Interviewer: The target is a TPM domain-containing protein from Hymenobacter lapidarius.

Target sequence: MMGLARRSGGDPLQHDPRILATLMQSLEASLQDVKRVLVYVCDQSDGKQEYRHKLFGLWFQRHNAGRFVRHVVAAANGLYASVIYSKNNPFTSELEDSLPELTNKINQ

Starting minibinder: MQTFFVLDFEKKIVEVFYIDEDGDGGIYIFKFEATKEGIKLIKPITFSKNKKDEKELEKLALENIKDYAFYFLKLILKYN

Co-folded model of the target and the binder:
């Protein structure tokens, strides 16, 4: 029972919906607190960051229901990041003021 | 490996979610406290069907916090 089939193609997670569902449940539970911020960074090192970014976008569309703000940073080097928080987050102004600094860091 | 950061601005806590893409498909979760002295692990890995070397994953989590979550942690810590 080697996991050879899971390692073929070098990306087993794209074919295992149970892992994605578990991840989404954990993230959703963490975001129940309106004072929290989610930062998702899709590193470009293996060339799969666009696929991961699209999967996360589907999750966001499914769970947003008008409750969350999402800022997307797409860096010139191909990296993607999303910053997500509740519309009721009391730190919204501080978060918005920090986005240019995050964008500069990601573009480094 | 994919990394998600959940930052709690009030409690100064960072949760790091790692997805191990190289074969076992596990999700590894670390919880860290951000203080003026540094970032401290307050909760070890809480979930995976397959076990990995927790020390190595903790080290990677701390390195990833340094690079991406640190800018948001600086924002949190400005008020202290």
């Amino acid at each position: 029972m080697m996991g050879l089939a899971r390692r073929s193609g070098g990306d087993p997670l794209q074919h295992d919906p149970r892992i994605l569902a578990t991840l989404m449940q954990s993230l959703e539970a963490s975001l129940q607190d309106v004072k929290r911020v989610l930062v998702y960074v899709c590193d470009q090192s293996d060339g799969k960051q666009e696929y991961r970014h699209k999967l996360f976008g589907l999750w966001f569309q499914r769970h947003n229901a008008g409750r969350f703000v999402r800022h997307v940073v797409a860096a010139a080097n191909g990296l993607y990041a999303s910053v997500i928080y509740s519309k009721n987050n009391p730190f919204t102004s501080e978060l918005e003021d920090s986005l240019p600094e995050l964008t500069n860091k990601i573009n480094q | 490996m994919q990394t998600f950061f959940v930052l709690d601005f009030e409690k100064k806590i960072v949760e790091v979610f790692y997805i191990d893409e190289d074969g076992d498909g596990g999700i590894y979760i670390f919880k860290f406290e951000a203080t003026k002295e540094g970032i401290k692990l307050i909760k070890p890995i809480t979930f995976s069907k397959n076990k990995k070397d927790e020390k190595e994953l903790e080290k990677l989590a701390l390195e990833n916090i340094k690079d991406y979550a640190f800018y948001f942690l600086k924002l949190i810590l400005k008020y202290n």

Designer: All structures and outcomes here are computed predictions, not measurements.

Interviewer: What do Q2P and G25I do?

Designer: They are predicted to leave binding about unchanged. On the binder's first strand, Pro2 gives up a hydrogen bond to target Tyr40 but packs against it, Leu13 and Cys42. On the third, Ile25 reaches target Thr22 and Leu23. The binder shifts and loses a backbone hydrogen bond, perhaps cancelling those gains.

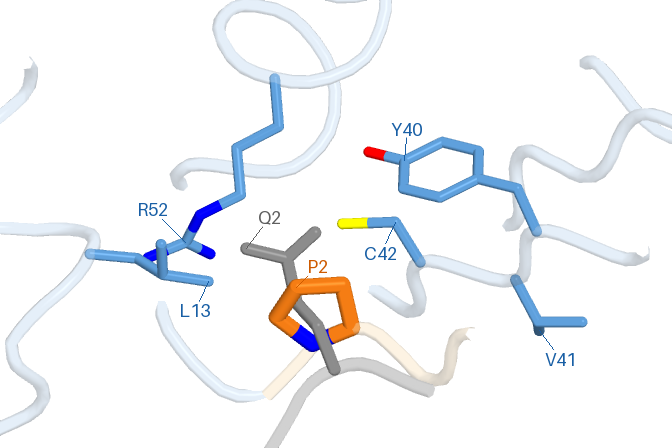
Q2P near target Leu13, Tyr40 and Arg52, with the old side chain gray, the new orange and target residues blue. These views use one predicted model apiece and draw its polar contacts as dashes; the discussion ignores those that don't recur across predictions.

Interviewer: And L7Y, E10F and F17M?

Designer: Predicted binding holds steady. Tyr7 keeps the backbone bond to target Val37, which needs no particular side chain. Loop residue Phe10 forfeits a salt bridge to target Lys35, while second-strand Met17 retains target Ser26 and Leu27 but loses Leu23.

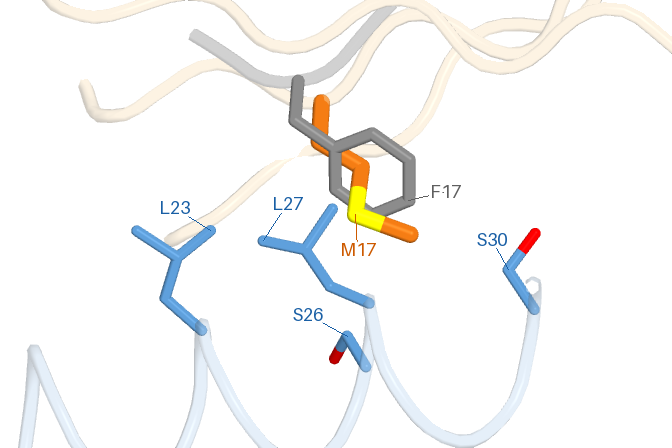
F17M beside target Leu23, Ser26 and Leu27.

Interviewer: What about I19K alone?

Designer: No real change in binding is predicted. On the binder's second strand, Ile19 rests on target Leu13 and Leu23, whereas lysine only grazes Leu20. That hydrophobic contact seems dispensable.

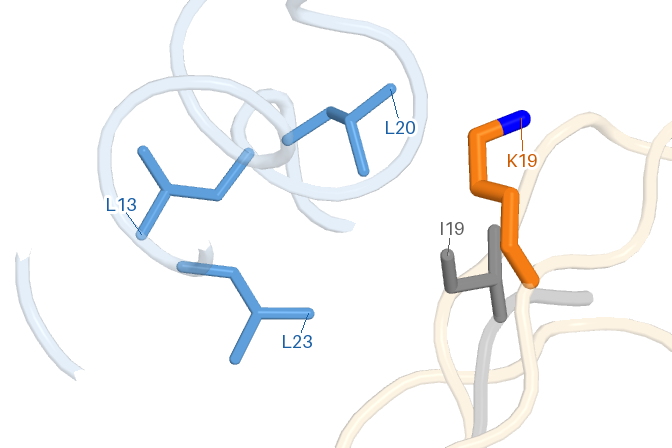
I19K with target Leu13, Leu20 and Leu23.

Interviewer: How do Q2M, F4M and E15P fare?

Designer: They are predicted to impair binding severely. First-strand Phe4 lies among target Leu23, Leu27, Leu38, Tyr40 and Phe56; methionine loses Leu23 and Leu38. Met2 drops the hydrogen bond to target Tyr40, and Pro15 the one to Ser30. Proline may also disturb the second strand, so the blame cannot be assigned.

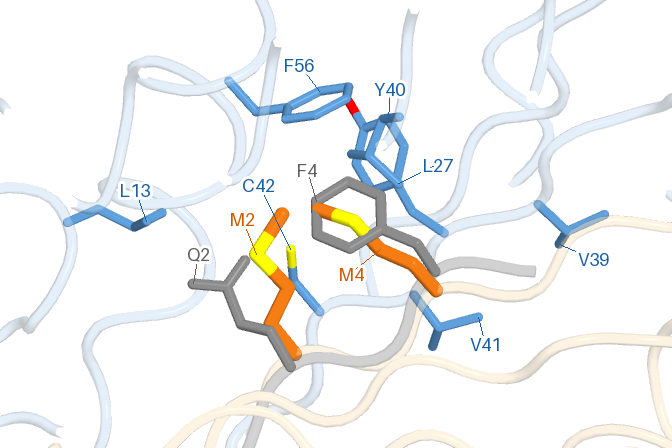
F4M and Q2M near target Leu27, Tyr40 and Phe56.

Interviewer: And E15R with F72V?

Designer: The pair is predicted to diminish binding, and the binder shifts. Arg15 puts a positive charge near target Arg36. On the binder's helix, Phe72 touches target Val39, Val83, Leu95 and Leu102, but valine reaches only Leu102. Repulsion, lost packing or both could be responsible.

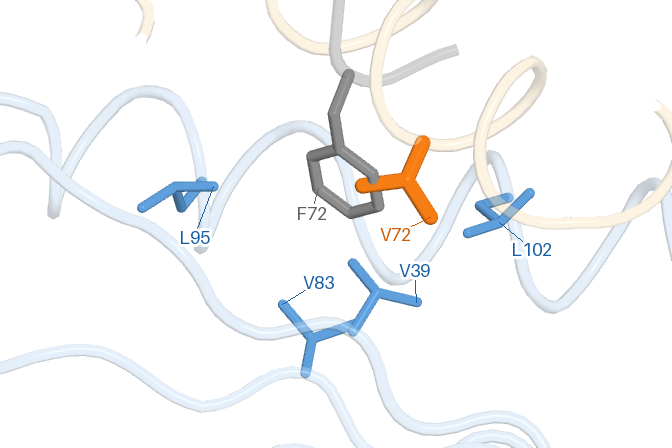
F72V facing target Val39, Val83, Leu95 and Leu102.

Interviewer: What happens with F4L, F5V and L7F?

Designer: This variant is predicted to impair binding. Leu4 misses target Leu27 and Phe56. Val5 stops packing on target Val39, although Phe7 takes that up. Both keep their backbone bonds despite a shift, so the smaller side chain at binder position 4 is a plausible cause.

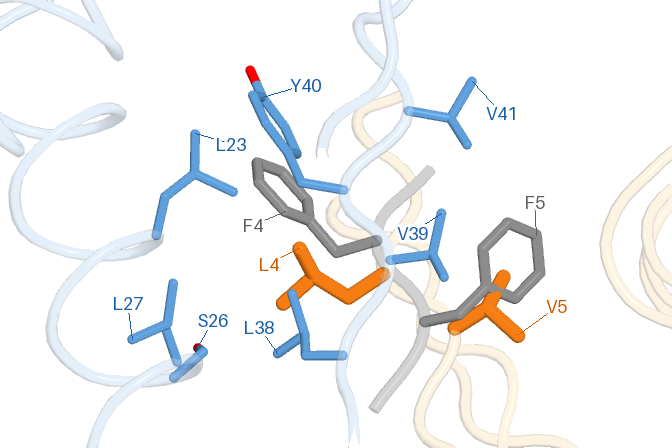
F4L and F5V near target Leu23, Val39 and Tyr40.

Interviewer: What does L75K do?

Designer: It is predicted to improve binding and becomes the running best. Leu75, on the binder's helix, packs against target Glu94 and Leu95; lysine instead forms a salt bridge with Glu101 as the binder repositions. This acidic surface probably prefers a polar partner.

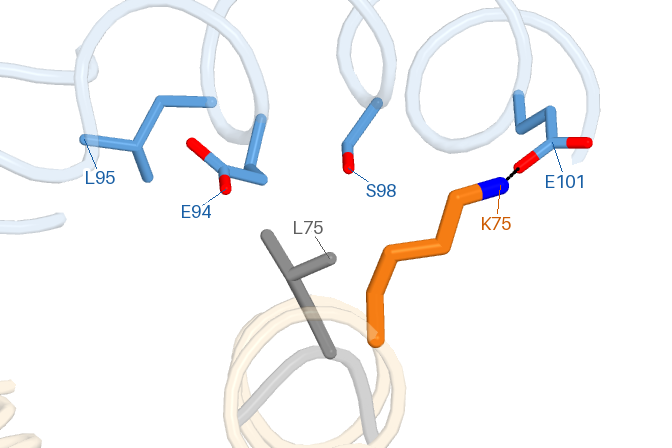
L75K among target Glu94, Leu95, Ser98 and Glu101.

Interviewer: And adding F5Y and F47K?

Designer: Together they are predicted to boost binding, and both join the running best. Tyr5 keeps the backbone bond to target Val39 but loses its packing there. In a binder loop, Lys47 gives up phenylalanine's contact with target Gly3. Those losses don't explain the gain, though the binder shifts and its Gln2 now hydrogen-bonds to the backbone of target Val41 and Asp43.

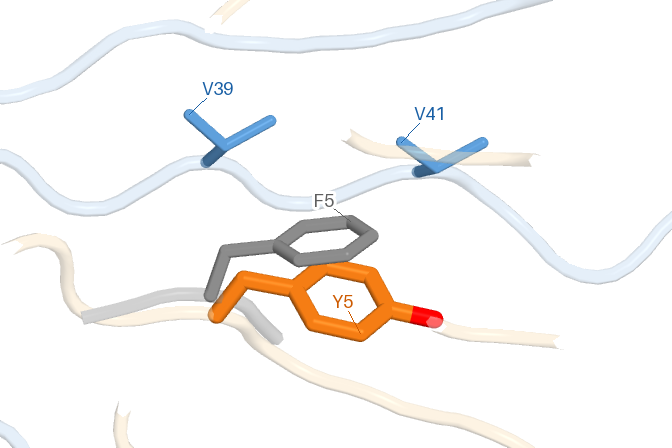
F5Y beside target Val39 and Val41.

Interviewer: What about T3I with Y5F?

Designer: They are predicted to diminish binding. First-strand Ile3 gains a backbone bond to target Val41, and Phe5 packs on Val39 and Val41. Elsewhere, binder Glu15 loses its links to target Ser30 and Arg36, and binder Asp22 approaches the like-charged target Asp46, which may outweigh the gains.

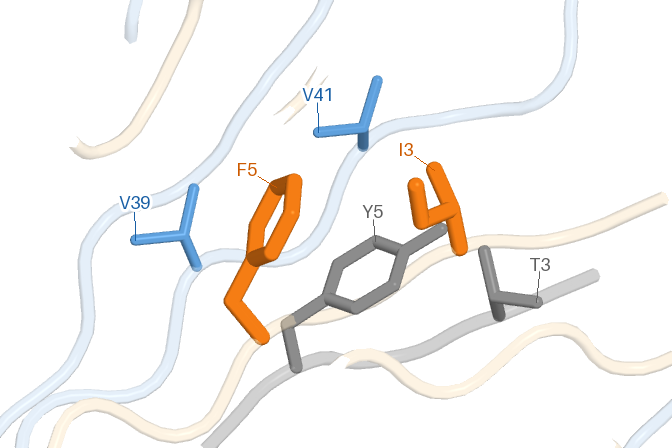
Y5F and T3I with target Val39 and Val41.

Interviewer: Next, F9W, I19M and I76M?

Designer: These are predicted to impair binding. Loop residue Trp9 leaves target Val37 for Glu94 and Leu95, keeping Phe91. On the helix, Met76 loses isoleucine's hold on target Phe91 and Glu94, while Met19 trades target Leu13 and Ile19 for Leu23. The bulky tryptophan may crowd this corner, as the binder shifts.

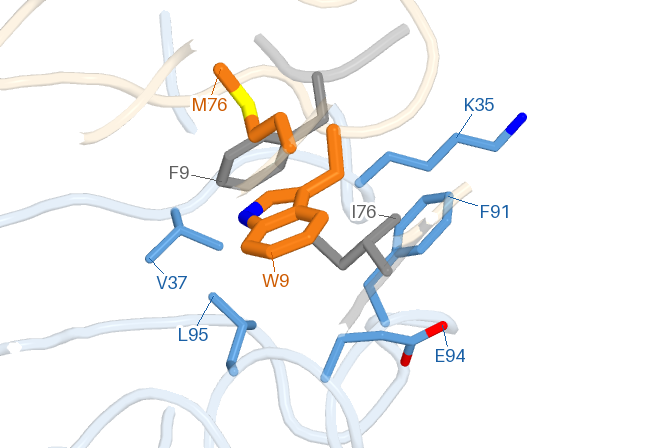
F9W and I76M near target Val37, Phe91 and Glu94.

Interviewer: And Y5F with L7I?

Designer: Binding is predicted to stay much the same. Both preserve their backbone bonds to the target strand, and Ile7 adds packing on target Val39. The hydroxyl of binder Tyr5 therefore looks nonessential.

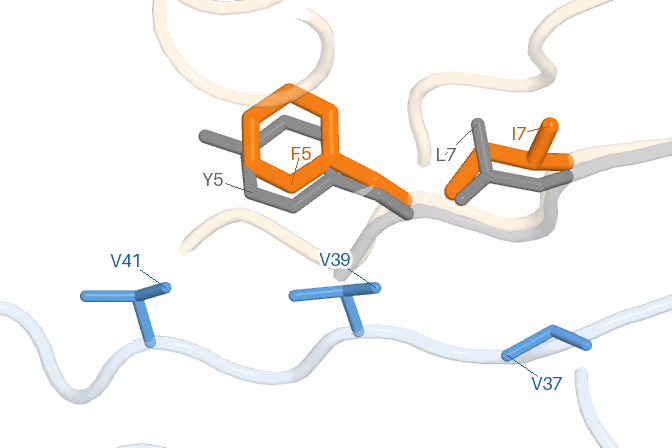
L7I and Y5F alongside target Val37, Val39 and Val41.

Interviewer: How about Y68M and F72I, on the helix?

Designer: Little difference in binding is predicted. Met68 swaps target Val41 and Ile106 for Val39 and Val73, keeping Leu102. Ile72 retains only target Leu95 from phenylalanine's broad patch. Both remain hydrophobic, which may suffice here.

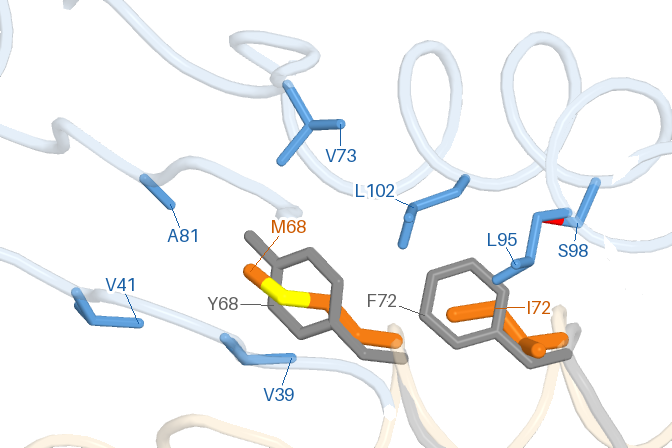
Y68M and F72I facing target Val39, Val73, Leu95 and Leu102.

Interviewer: What does I76F change?

Designer: Predicted binding is essentially unaffected. The aromatic ring meets target Phe91 and Glu94 just as isoleucine does, so the extra bulk finds no new partner.

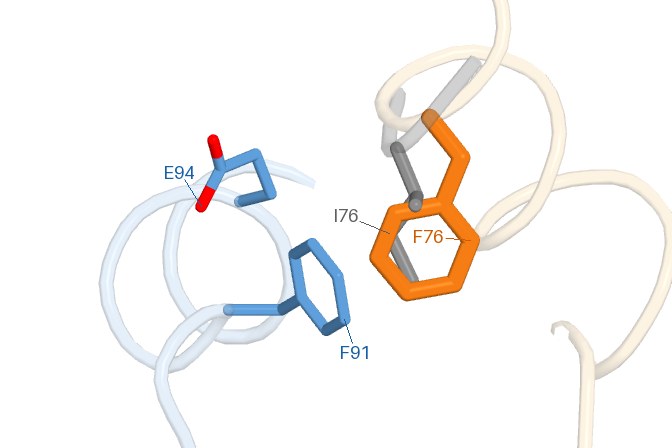
I76F against target Phe91 and Glu94.

Interviewer: And E15W with I19L?

Designer: This combination is predicted to diminish binding. Trp15 leans on target Arg36 but loses glutamate's salt bridge to it and hydrogen bond to Ser30. Leu19 moves from target Leu13 and Ile19 to Leu23. Since binder position 19 tolerates even lysine, losing the glutamate seems the likelier cause.

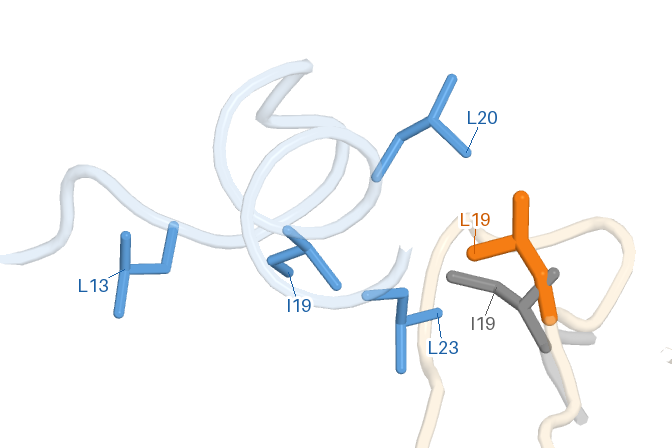
I19L near target Leu13, Ile19 and Leu23.

Interviewer: What comes of Q2V and Y5L?

Designer: They are predicted to impair binding. Valine cannot make binder Gln2's side-chain hydrogen bonds to the backbone of target Val41 and Asp43, and only brushes its neighbours. Leu5 keeps the backbone bond to target Val39. Either the lost anchor or the lost aromatic ring could matter.

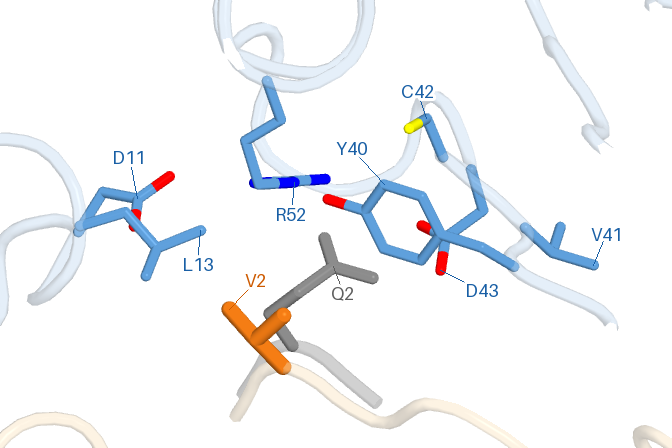
Q2V near target Tyr40, Val41, Asp43 and Arg52.

Interviewer: And I19V, N64R and K75T?

Designer: The trio is predicted to improve binding and becomes the running best. Val19 keeps target Leu13 and Ile19. On the helix, Arg64 packs on target Val41, which asparagine hardly reaches, and forms a salt bridge with Asp43. Lys75, by now lying against target Glu94, Asp97 and Ser98, gives way to a threonine that hydrogen-bonds to Ser98. Both polar links may help, but neither is tested alone.

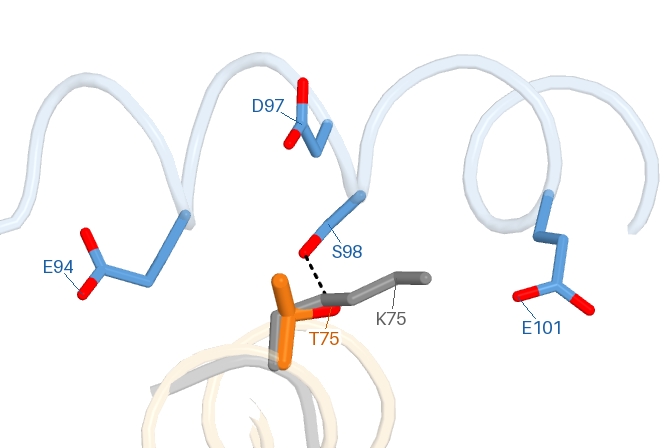
K75T among target Glu94, Asp97, Ser98 and Glu101.

Interviewer: What about F4V, V6M and E21Y?

Designer: They are predicted to diminish binding sharply. Val4 loses target Leu13, Leu23 and Phe56. Nearby, Met6 spreads onto target Leu27, Ser30, Leu31 and Leu38, while loop residue Tyr21 moves from target Arg7 to Asp16, Ile19 and Arg52. The binder shifts, and the new contacts apparently cannot replace the ring at position 4.

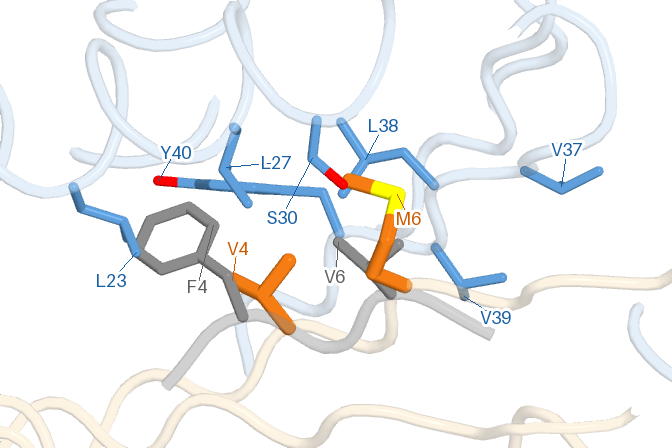
F4V and V6M near target Leu23, Leu27, Leu38 and Tyr40.

Interviewer: Which design is best overall?

Designer: The one carrying F5Y, I19V, F47K, N64R and L75T, which is predicted to bind far better than the start.

Final sequence: MQTFYVLDFEKKIVEVFYVDEDGDGGIYIFKFEATKEGIKLIKPITKSKNKKDEKELEKLALERIKDYAFYFLKTILKYN

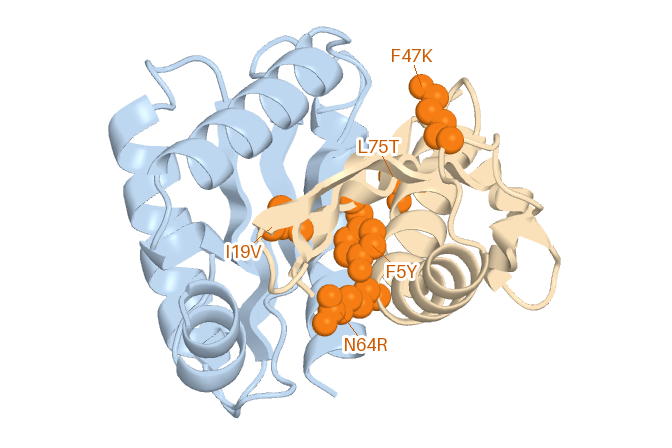
The final complex, with the target pale blue, the binder pale orange and the changed side chains as orange spheres.

Interviewer: What does this target want from a binder?

Designer: The predictions favor a strand pairing through binder positions 5 and 7 with target Val39 and Val37, and Phe4 filling the hydrophobic patch around target Leu23, Leu27, Tyr40 and Phe56. On the binder's helix, they favor sizeable hydrophobic side chains at 68 and 72, facing the patch around target Leu95 and Leu102, and isoleucine or phenylalanine at 76.

Around that core, they favor polar partners: binder Glu15 by target Ser30 and Arg36, Arg64 by target Asp43, and threonine or lysine at 75 by the acidic target helix. Avoid replacing binder Phe4 or Glu15: every variant that does so is predicted to bind worse, although each carries other mutations too.